# Tuning a minibinder against an algal BolA-like protein

The target is a BolA-like protein, or possibly one domain of it, from the green algal class Trebouxiophyceae.

Target sequence: MVSEEDVREAIAAHLSDAEVNVTDISNGCSTSYRPGSLPTNRCGTGFEVQVVAQAFEGKRLLERHKLVNAALKDIMPNIHALSITRAWTPQQAAAA

The binding site combines an exposed β-strand, a neighboring helix and nearby loops. The 85-residue minibinder pairs its first strand with that strand and rests its third helix against the target's helix.

Starting binder: MIIKLDLDDFALYLIKDEEKGTWTIVLEIDGKIIEIDEKILKKMSEKYGFKDKKEFEKLYKKRKSKGMTFDDPDEILDFVEKILQ

This is the structural model for those sequences.
């Protein structure tokens, strides 16, 4: 079973200067995903992730998402839901 | 499996068909889930900076029988990156 620490460690291994906030969202699920319909909540292991990393400097937001997804590739098969809500440079985080 | 990626003006959902092991993509705009087709992409290129319908048709044609079905999240993100540019 993947933990919040496992997610944080995987990201930190690929983005060594990253500040990573991980929230377990598994406990809130109550609905099932139906084939051929719009996505709904799904029961299973889920995480919400915010990343602040210098490595994002000069990169477009979609490229930042690619970096985070690449960092999580090895543990991804054990996760049912992943929500990446923030991918900021340290400068962006300081201005917020 | 569902992967949600928050972007500036919309969110992307990458959705795994667990039986087939393939992935699809949908959009969330203003809290509504929208399936991607030609009409939606034209609206998106005008409002959200996606490339126009002709670039989508070019990229879609190269996909042949795969259509909007992808083998993994990396393939989806590469496709989206091309249509956003």
């Amino acid at each position: 079973m993947v933990s919040e620490e496992d997610v944080r460690e995987a990201i930190a291994a690929h983005l060594s200067d990253a500040e990573v906030n991980v929230t377990d969202i598994s406990n809130g699920c109550s609905t099932s995903y139906r084939p051929g319909s719009l996505p709904t909540n799904r029961c299973g292991t889920g995480f919400e992730v915010q990343v602040v990393a210098q490595a994002f400097e000069g990169k477009r937001l979609l490229e930042r998402h690619k970096l985070v997804n690449a960092a999580l590739k090895d543990i991804m098969p054990n996760i049912h839901a992943l929500s990446i809500t923030r991918a900021w440079t340290p400068q962006q985080a300081a201005a917020a | 499996m569902i992967i949600k990626l928050d972007l500036d003006d919309f969110a992307l959902y990458l959705i795994k068909d667990e039986e087939k092991g393939t992935w699809t993509i949908v959009l969330e705009i203003d809290g509504k889930i929208i399936e991607i087709d030609e009409k939606i992409l034209k609206k998106m290129s005008e409002k959200y900076g996606f490339k126009d319908k002709k670039e989508f048709e070019k990229l879609y044609k190269k996909r042949k029988s795969k259509g909007m079905t992808f083998d993994d999240p990396d393939e989806i993100l590469d496709f989206v990156e091309k249509i956003l540019q």

All structures and outcomes here come from computational prediction, with nothing measured. Each variant is compared with the parent sequence, the best design so far.

## 1. What does Lys4Ser do to the first strand?

Binder Lys4 forms backbone hydrogen bonds with target Leu82 and Ile84 and lies against Ser83. With serine, predicted affinity decreases sharply, and the binder has no reliable modelled position. Serine has the same backbone groups, so the lysine side chain probably helps support the pairing.

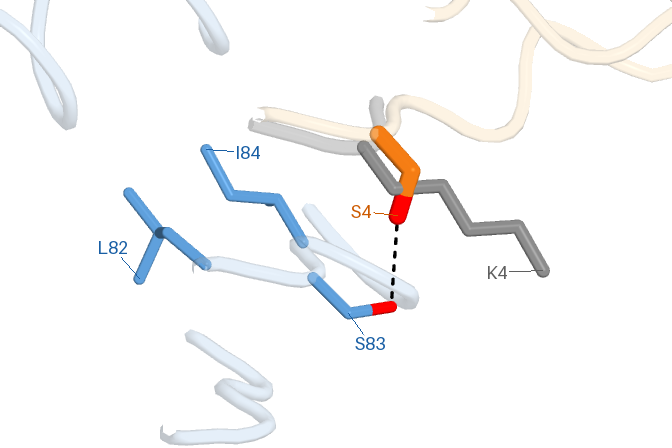
Lys4Ser, with the old side chain in gray, the new one in orange, and target Leu82, Ser83 and Ile84 in blue. Only one of the repeated predictions is pictured each time, with dashes for its possible hydrogen bonds; the description keeps to bonds found in a majority of the models.

## 2. How do Leu84Met and Gln85Trp affect the binder's tail?

Binder Leu84 has no lasting target contact, while Gln85 hydrogen-bonds to target Arg60. The variant ranks lower. Met84 also stays off the target, and Trp85 only grazes Arg60. The lost hydrogen bond may matter, but either substitution could be responsible.

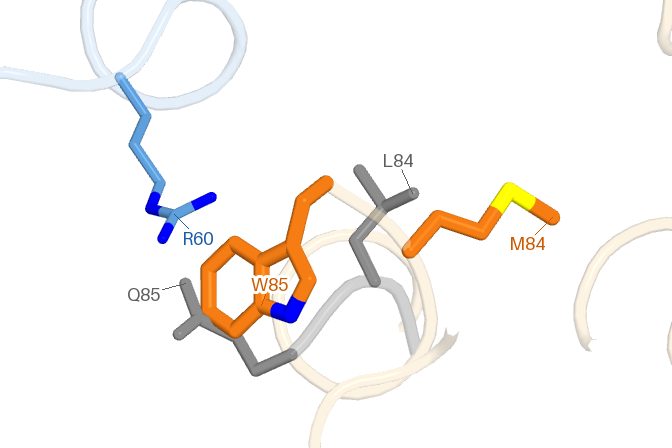
Gln85Trp and Leu84Met with target Arg60, the old binder overlaid on the new pose.

## 3. What comes of pairing Phe50Lys with Val80Met?

Binder Phe50 sits in a loop without steady target contact, and Val80, in the third helix, touches target Leu62. Predicted affinity increases, and both substitutions enter the parent sequence.

The contacts do not explain why. Lys50 stays off the target, Met80 only brushes Leu62, and binder Glu81 loses its contact with that leucine.

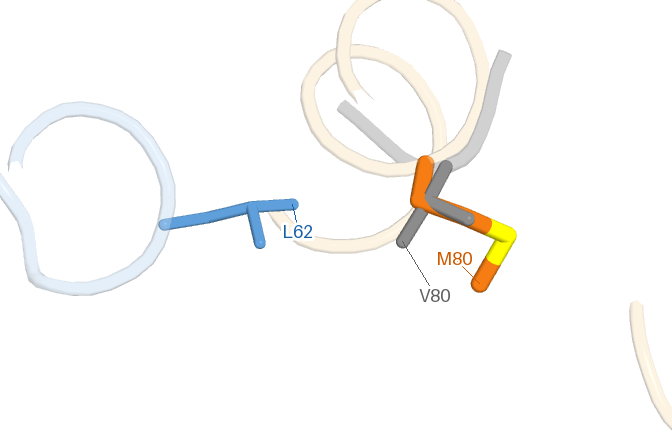
Val80Met beside target Leu62.

## 4. What happens when Leu7Ala shortens a loop side chain?

Just past the first strand, binder Leu7 rests on target Leu61. The alanine variant is a poorer predicted binder. Ala7 hardly reaches Leu61, and the backbone hydrogen bond from binder Asp6 to target His65 disappears. Reduced hydrophobic packing probably outweighs new contacts with target Pro35 and Glu63.

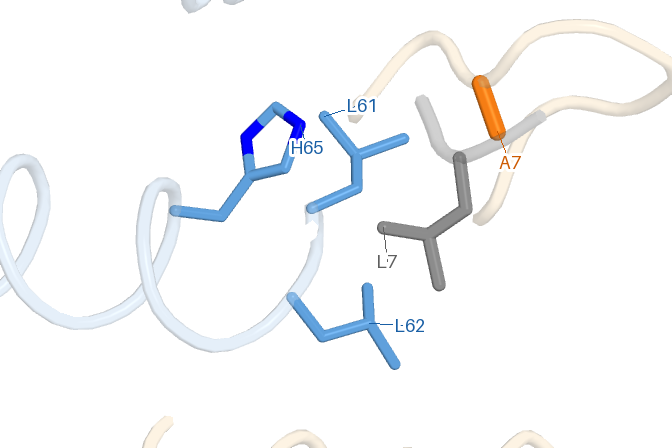
Leu7Ala with target Leu61, Leu62 and His65.

## 5. Does Asp8Glu make a difference?

Binder Asp8, in the same loop, skims target Leu61. Predicted affinity is essentially unchanged, and the parent sequence stays. Glu8 keeps both the charge and the marginal contact, which may be why its extra length matters little.

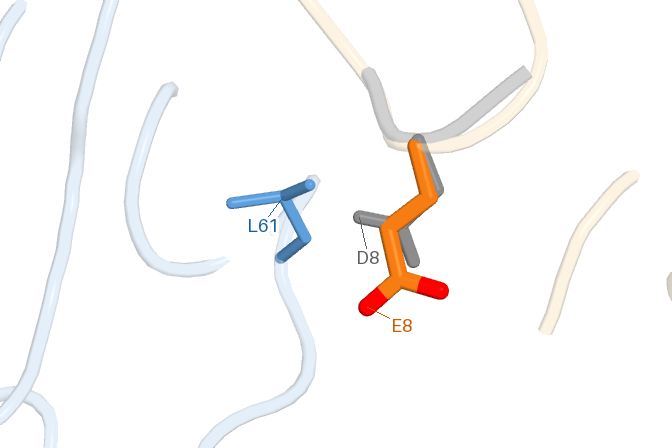
Asp8Glu near target Leu61.

## 6. How do Leu7Ile and Gln85Leu fare together?

In the parent sequence, Leu7 touches target Leu61 and Gln85 lies against target Arg60. This pair is inferior by the score. Ile7 reaches target Leu61, Leu62 and His65, and Leu85 still meets Arg60, so the contacts offer no clear cause.

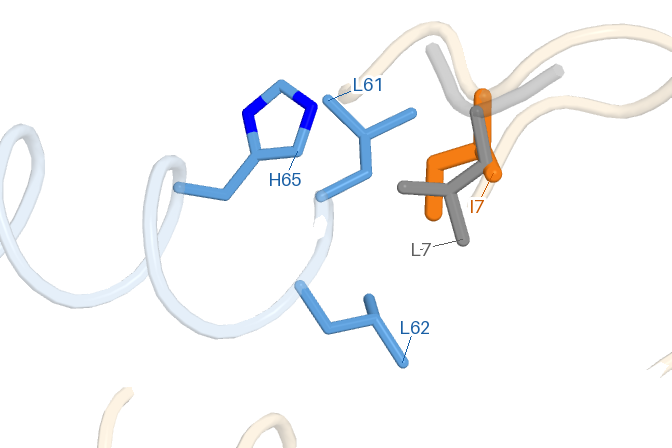
Leu7Ile among target Leu61, Leu62 and His65.

## 7. What does Leu77Ala change between the helices?

Leu77, on the binder's third helix, leans on target Lys66 and Asn69. Predicted affinity decreases with alanine. Ala77 keeps Lys66 but loses Asn69, suggesting that leucine's reach matters. Some packing appears elsewhere, but binder Asp6 loses its hydrogen bond to target His65, and binder Glu81 its salt bridge to Lys66.

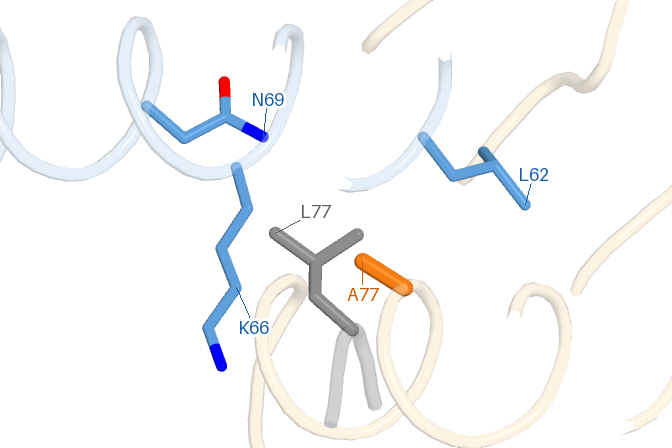
Leu77Ala with target Leu62, Lys66 and Asn69.

## 8. What follows from Lys4Asn with Leu77Gln?

Binder Lys4 pairs with the target strand from Leu82 to Ile84, while Leu77 contacts target Lys66 and Asn69. The variant ranks far lower, and no dependable bound arrangement emerges. Both the strand and helix contacts may suffer, though the two effects cannot be separated.

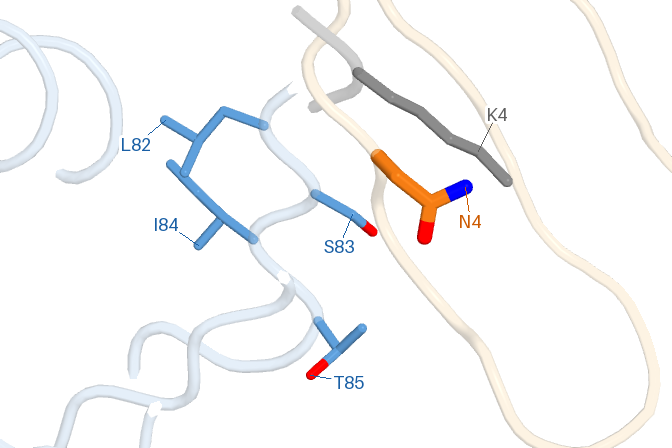
Lys4Asn alongside target Leu82, Ser83, Ile84 and Thr85.

## 9. How does Gln85Tyr play out at the chain's end?

Binder Gln85 rests against target Arg60. Tyrosine makes a better predicted binder and is carried forward.

Tyr85 keeps that contact, binder Glu81 switches its salt bridge from target Lys66 to Arg60, and binder Leu7 adds target Leu62 and His65. Tyrosine's ring may suit arginine's flat, charged group, although the earlier tryptophan variant suggests that a ring alone is no guarantee.

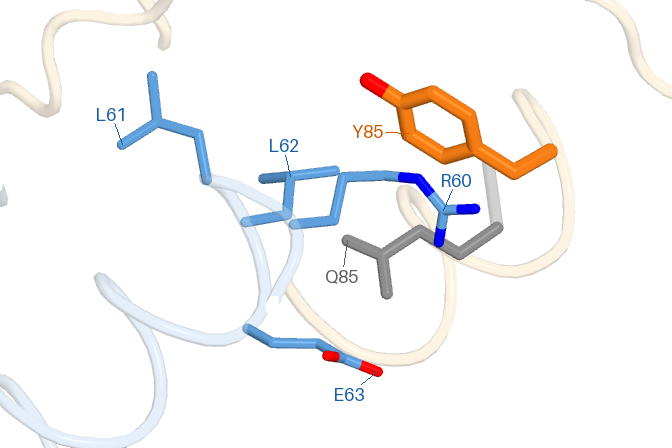
Gln85Tyr with target Arg60, Leu61, Leu62 and Glu63.

## 10. What is the effect of Leu7Gln?

Binder Leu7 now nestles against target Leu61, Leu62 and His65. Glutamine brings a large decrease in predicted affinity. Gln7 still touches both leucines but loses His65, and its polar amide is probably costly to bury against hydrocarbon.

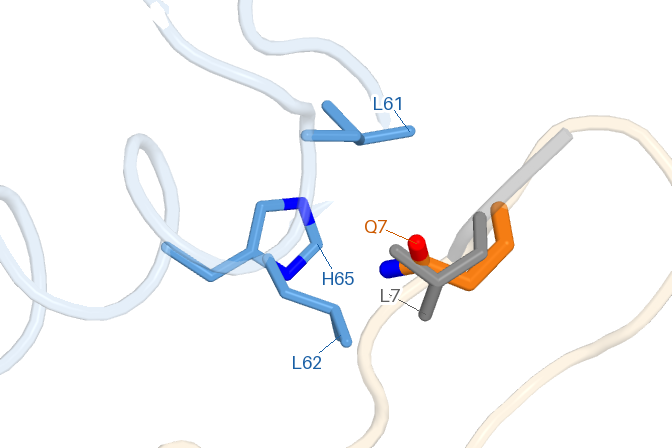
Leu7Gln beside target Leu61, Leu62 and His65.

## 11. Where do Lys4Gln and Glu81Leu leave the design?

Binder Lys4 lies along the target strand, and Glu81 forms a salt bridge with target Arg60 while sitting near the like-charged Glu63. The variant ranks about level with the parent sequence and is not adopted.

Gln4 preserves the backbone pairing and hydrogen-bonds to target Ser83. Leu81 meets target Leu62 and Glu63, while binder Leu7 loses target His65. The substitutions could each be neutral, or they could cancel.

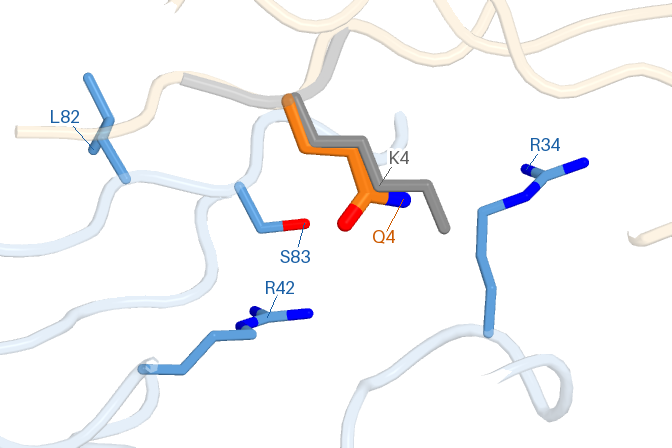
Lys4Gln with target Arg34, Arg42, Leu82 and Ser83.

## 12. What about Leu5Gln with Tyr85Trp?

Binder Leu5, in the first strand, sits against target His65 and Ile84, and Tyr85 against target Arg60. The result is a much poorer predicted binder.

Both new residues keep those partners, and Trp85 adds target Leu62, but binder Asp6 loses its hydrogen bond to His65. A polar group between the target's helix and strand is a plausible cause, though tryptophan may contribute.

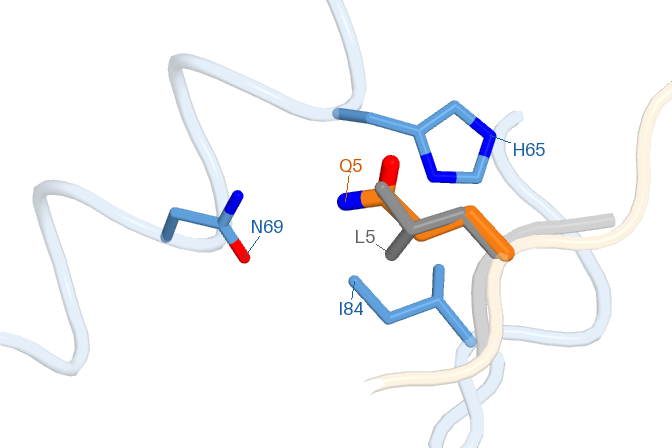
Leu5Gln near target His65, Asn69 and Ile84.

## 13. How does Leu77Ala behave with Tyr85 in place?

Binder Leu77 still spans target Lys66 and Asn69. This time alanine ranks far lower. The Asn69 contact again disappears, and binder Leu7 slips off target His65. Losses in two backgrounds support the idea that this position needs bulk.

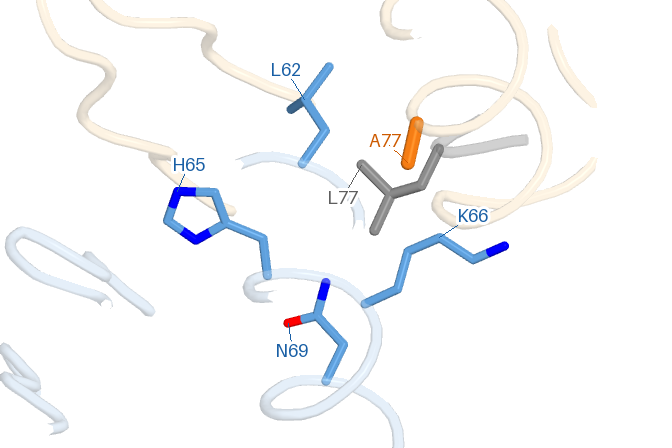
Leu77Ala facing target Leu62, His65, Lys66 and Asn69.

## 14. Does the extra carbon in Asp6Glu matter?

Binder Asp6 makes backbone hydrogen bonds to target His65 and Ile84 and touches Thr85. Predicted affinity decreases steeply. Glu6 retains all of these, and only binder Leu7's contact with His65 is lost, which hardly explains so large a drop. The same substitution was neutral at position 8, so the strand may have tighter geometric demands.

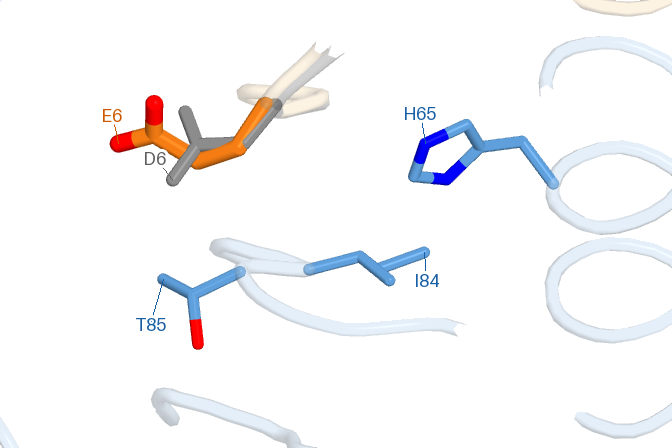
Asp6Glu with target His65, Ile84 and Thr85.

## 15. What does Glu81Leu do alone?

Binder Glu81 has an attractive neighbor in target Arg60 and a repulsive one in Glu63. Leucine is superior by the score and joins the parent sequence.

Leu81 settles against target Leu62 and Glu63, while binder Met80 gains Leu62 and binder Ile2 gains target Thr40. Better packing and less repulsion probably outweigh the lost salt bridge. This also implies that Lys4Gln offset the benefit in variant 11.

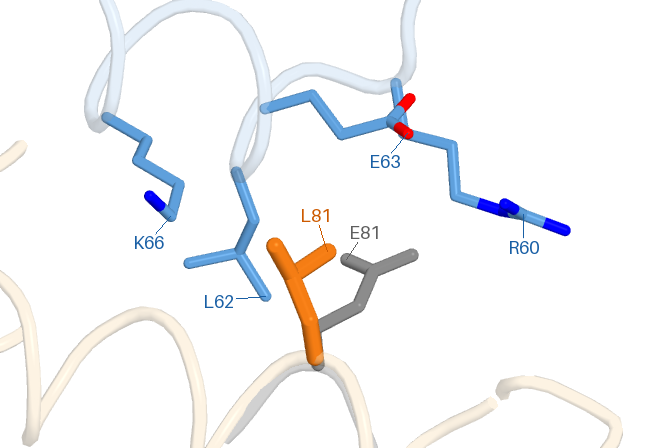
Glu81Leu among target Arg60, Leu62, Glu63 and Lys66.

## 16. How does the interface respond to Leu5His?

Binder Leu5 contacts target His65 and Ile84. The histidine variant ranks lower. His5 keeps both partners and adds a hydrogen bond to His65, while binder Met80 loses target Leu62. The new bond may not repay the cost of removing water from a polar ring.

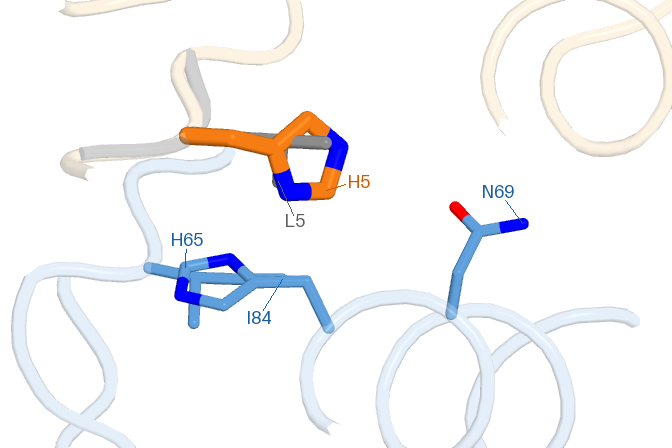
Leu5His beside target His65, Asn69 and Ile84.

## 17. What results from Ile33Gln with Asp78Tyr?

Ile33, on the binder's fourth strand, touches target Leu38, and Asp78, on its third helix, forms a salt bridge with target Lys66. By the score, the pair is far inferior.

Gln33 only skirts target Tyr33, Arg34 and Pro35, and Tyr78 finds no steady partner. Losing either the hydrophobic contact or the charge pair could account for this.

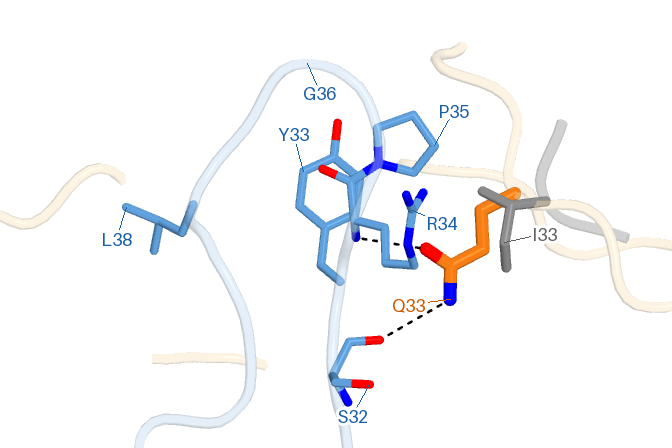
Binder Ile33Gln with target Tyr33, Arg34, Pro35 and Leu38.

## 18. How does the loop take Leu7Val and Asp8Tyr?

Binder Leu7 contacts target Leu61, Leu62 and His65, while Asp8 just grazes Leu61. Predicted affinity decreases greatly. Val7 misses His65, and Tyr8 remains peripheral. Valine may be too short, in keeping with the alanine result, but tyrosine's share is unknown.

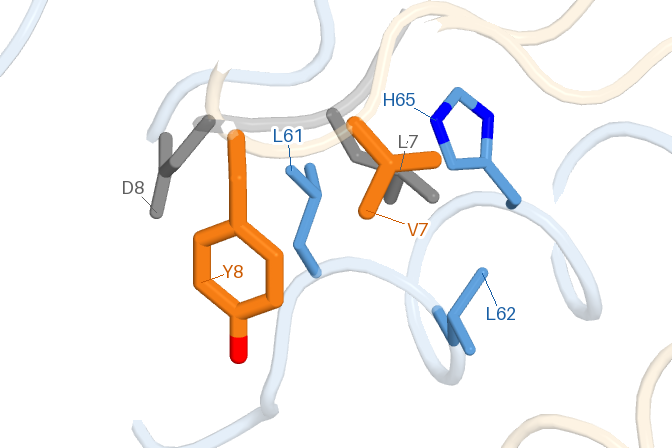
Leu7Val and Asp8Tyr with target Leu61, Leu62 and His65.

## 19. What do Met1Tyr and Lys4Ile do at the N-terminus?

Binder Met1 lies against target Met76, Ile79 and His80, and Lys4 pairs with the target strand. The variant ranks much lower.

Tyr1 and Ile4 keep the same partners, leaving the cause unclear. Elsewhere, binder Ile2 loses target Thr40, and target Leu62 trades binder Met80 for Tyr85, perhaps reflecting a shift in how the binder sits.

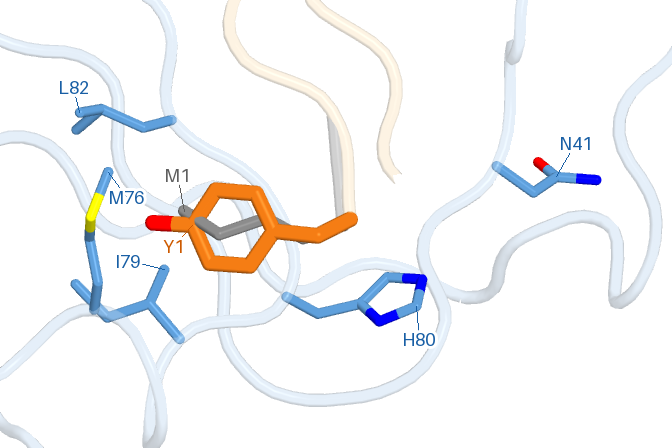
Met1Tyr near target Asn41, Met76, Ile79, His80 and Leu82.

## The final design

The best design is variant 15, which carries Phe50Lys, Val80Met, Glu81Leu and Gln85Tyr. It ranks far higher than the start, and its interface is confidently predicted.

Final binder: MIIKLDLDDFALYLIKDEEKGTWTIVLEIDGKIIEIDEKILKKMSEKYGKKDKKEFEKLYKKRKSKGMTFDDPDEILDFMLKILY

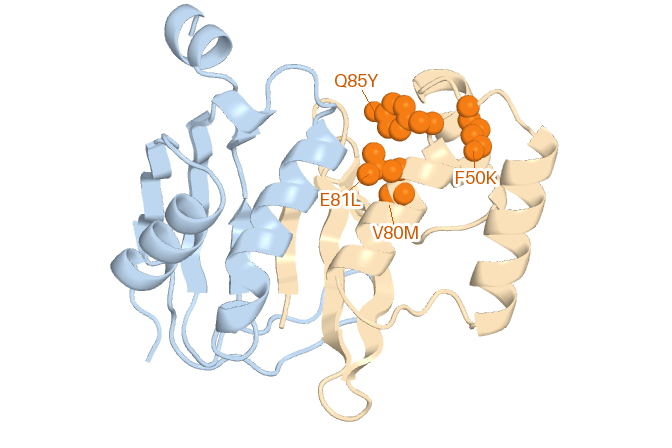
The final complex, with the target in pale blue, the binder in pale orange and side chains that differ from the start as orange spheres.

## What this target wants from a binder

The predictions favor a binder strand whose positions 2, 4 and 6 make backbone hydrogen bonds with target His80, Leu82 and Ile84, with hydrophobic Met1 and Ile3 covering target Met76. Side chains matter even here. Binder position 4 seems to prefer a long, unbranched residue, ideally lysine, and position 6 favors aspartate over glutamate.

Against the target helix, the predictions favor leucine at binder positions 5, 7, 77 and 81, together covering target Leu61, Leu62, Glu63, His65, Lys66 and Asn69. At the rim, binder Tyr85 is the best-ranked partner for target Arg60. The final model also has binder Asp74 and Asp78 forming salt bridges with target Lys66, and binder Ile33 resting on target Leu38.

By these predictions, a binder should avoid serine at position 4, polar residues at 5 and 7, alanine at 7 and 77, and a negative charge at 81 beside target Glu63. In this site's hydrophobic center, a well-fitted leucine appears to be worth more than an extra hydrogen bond.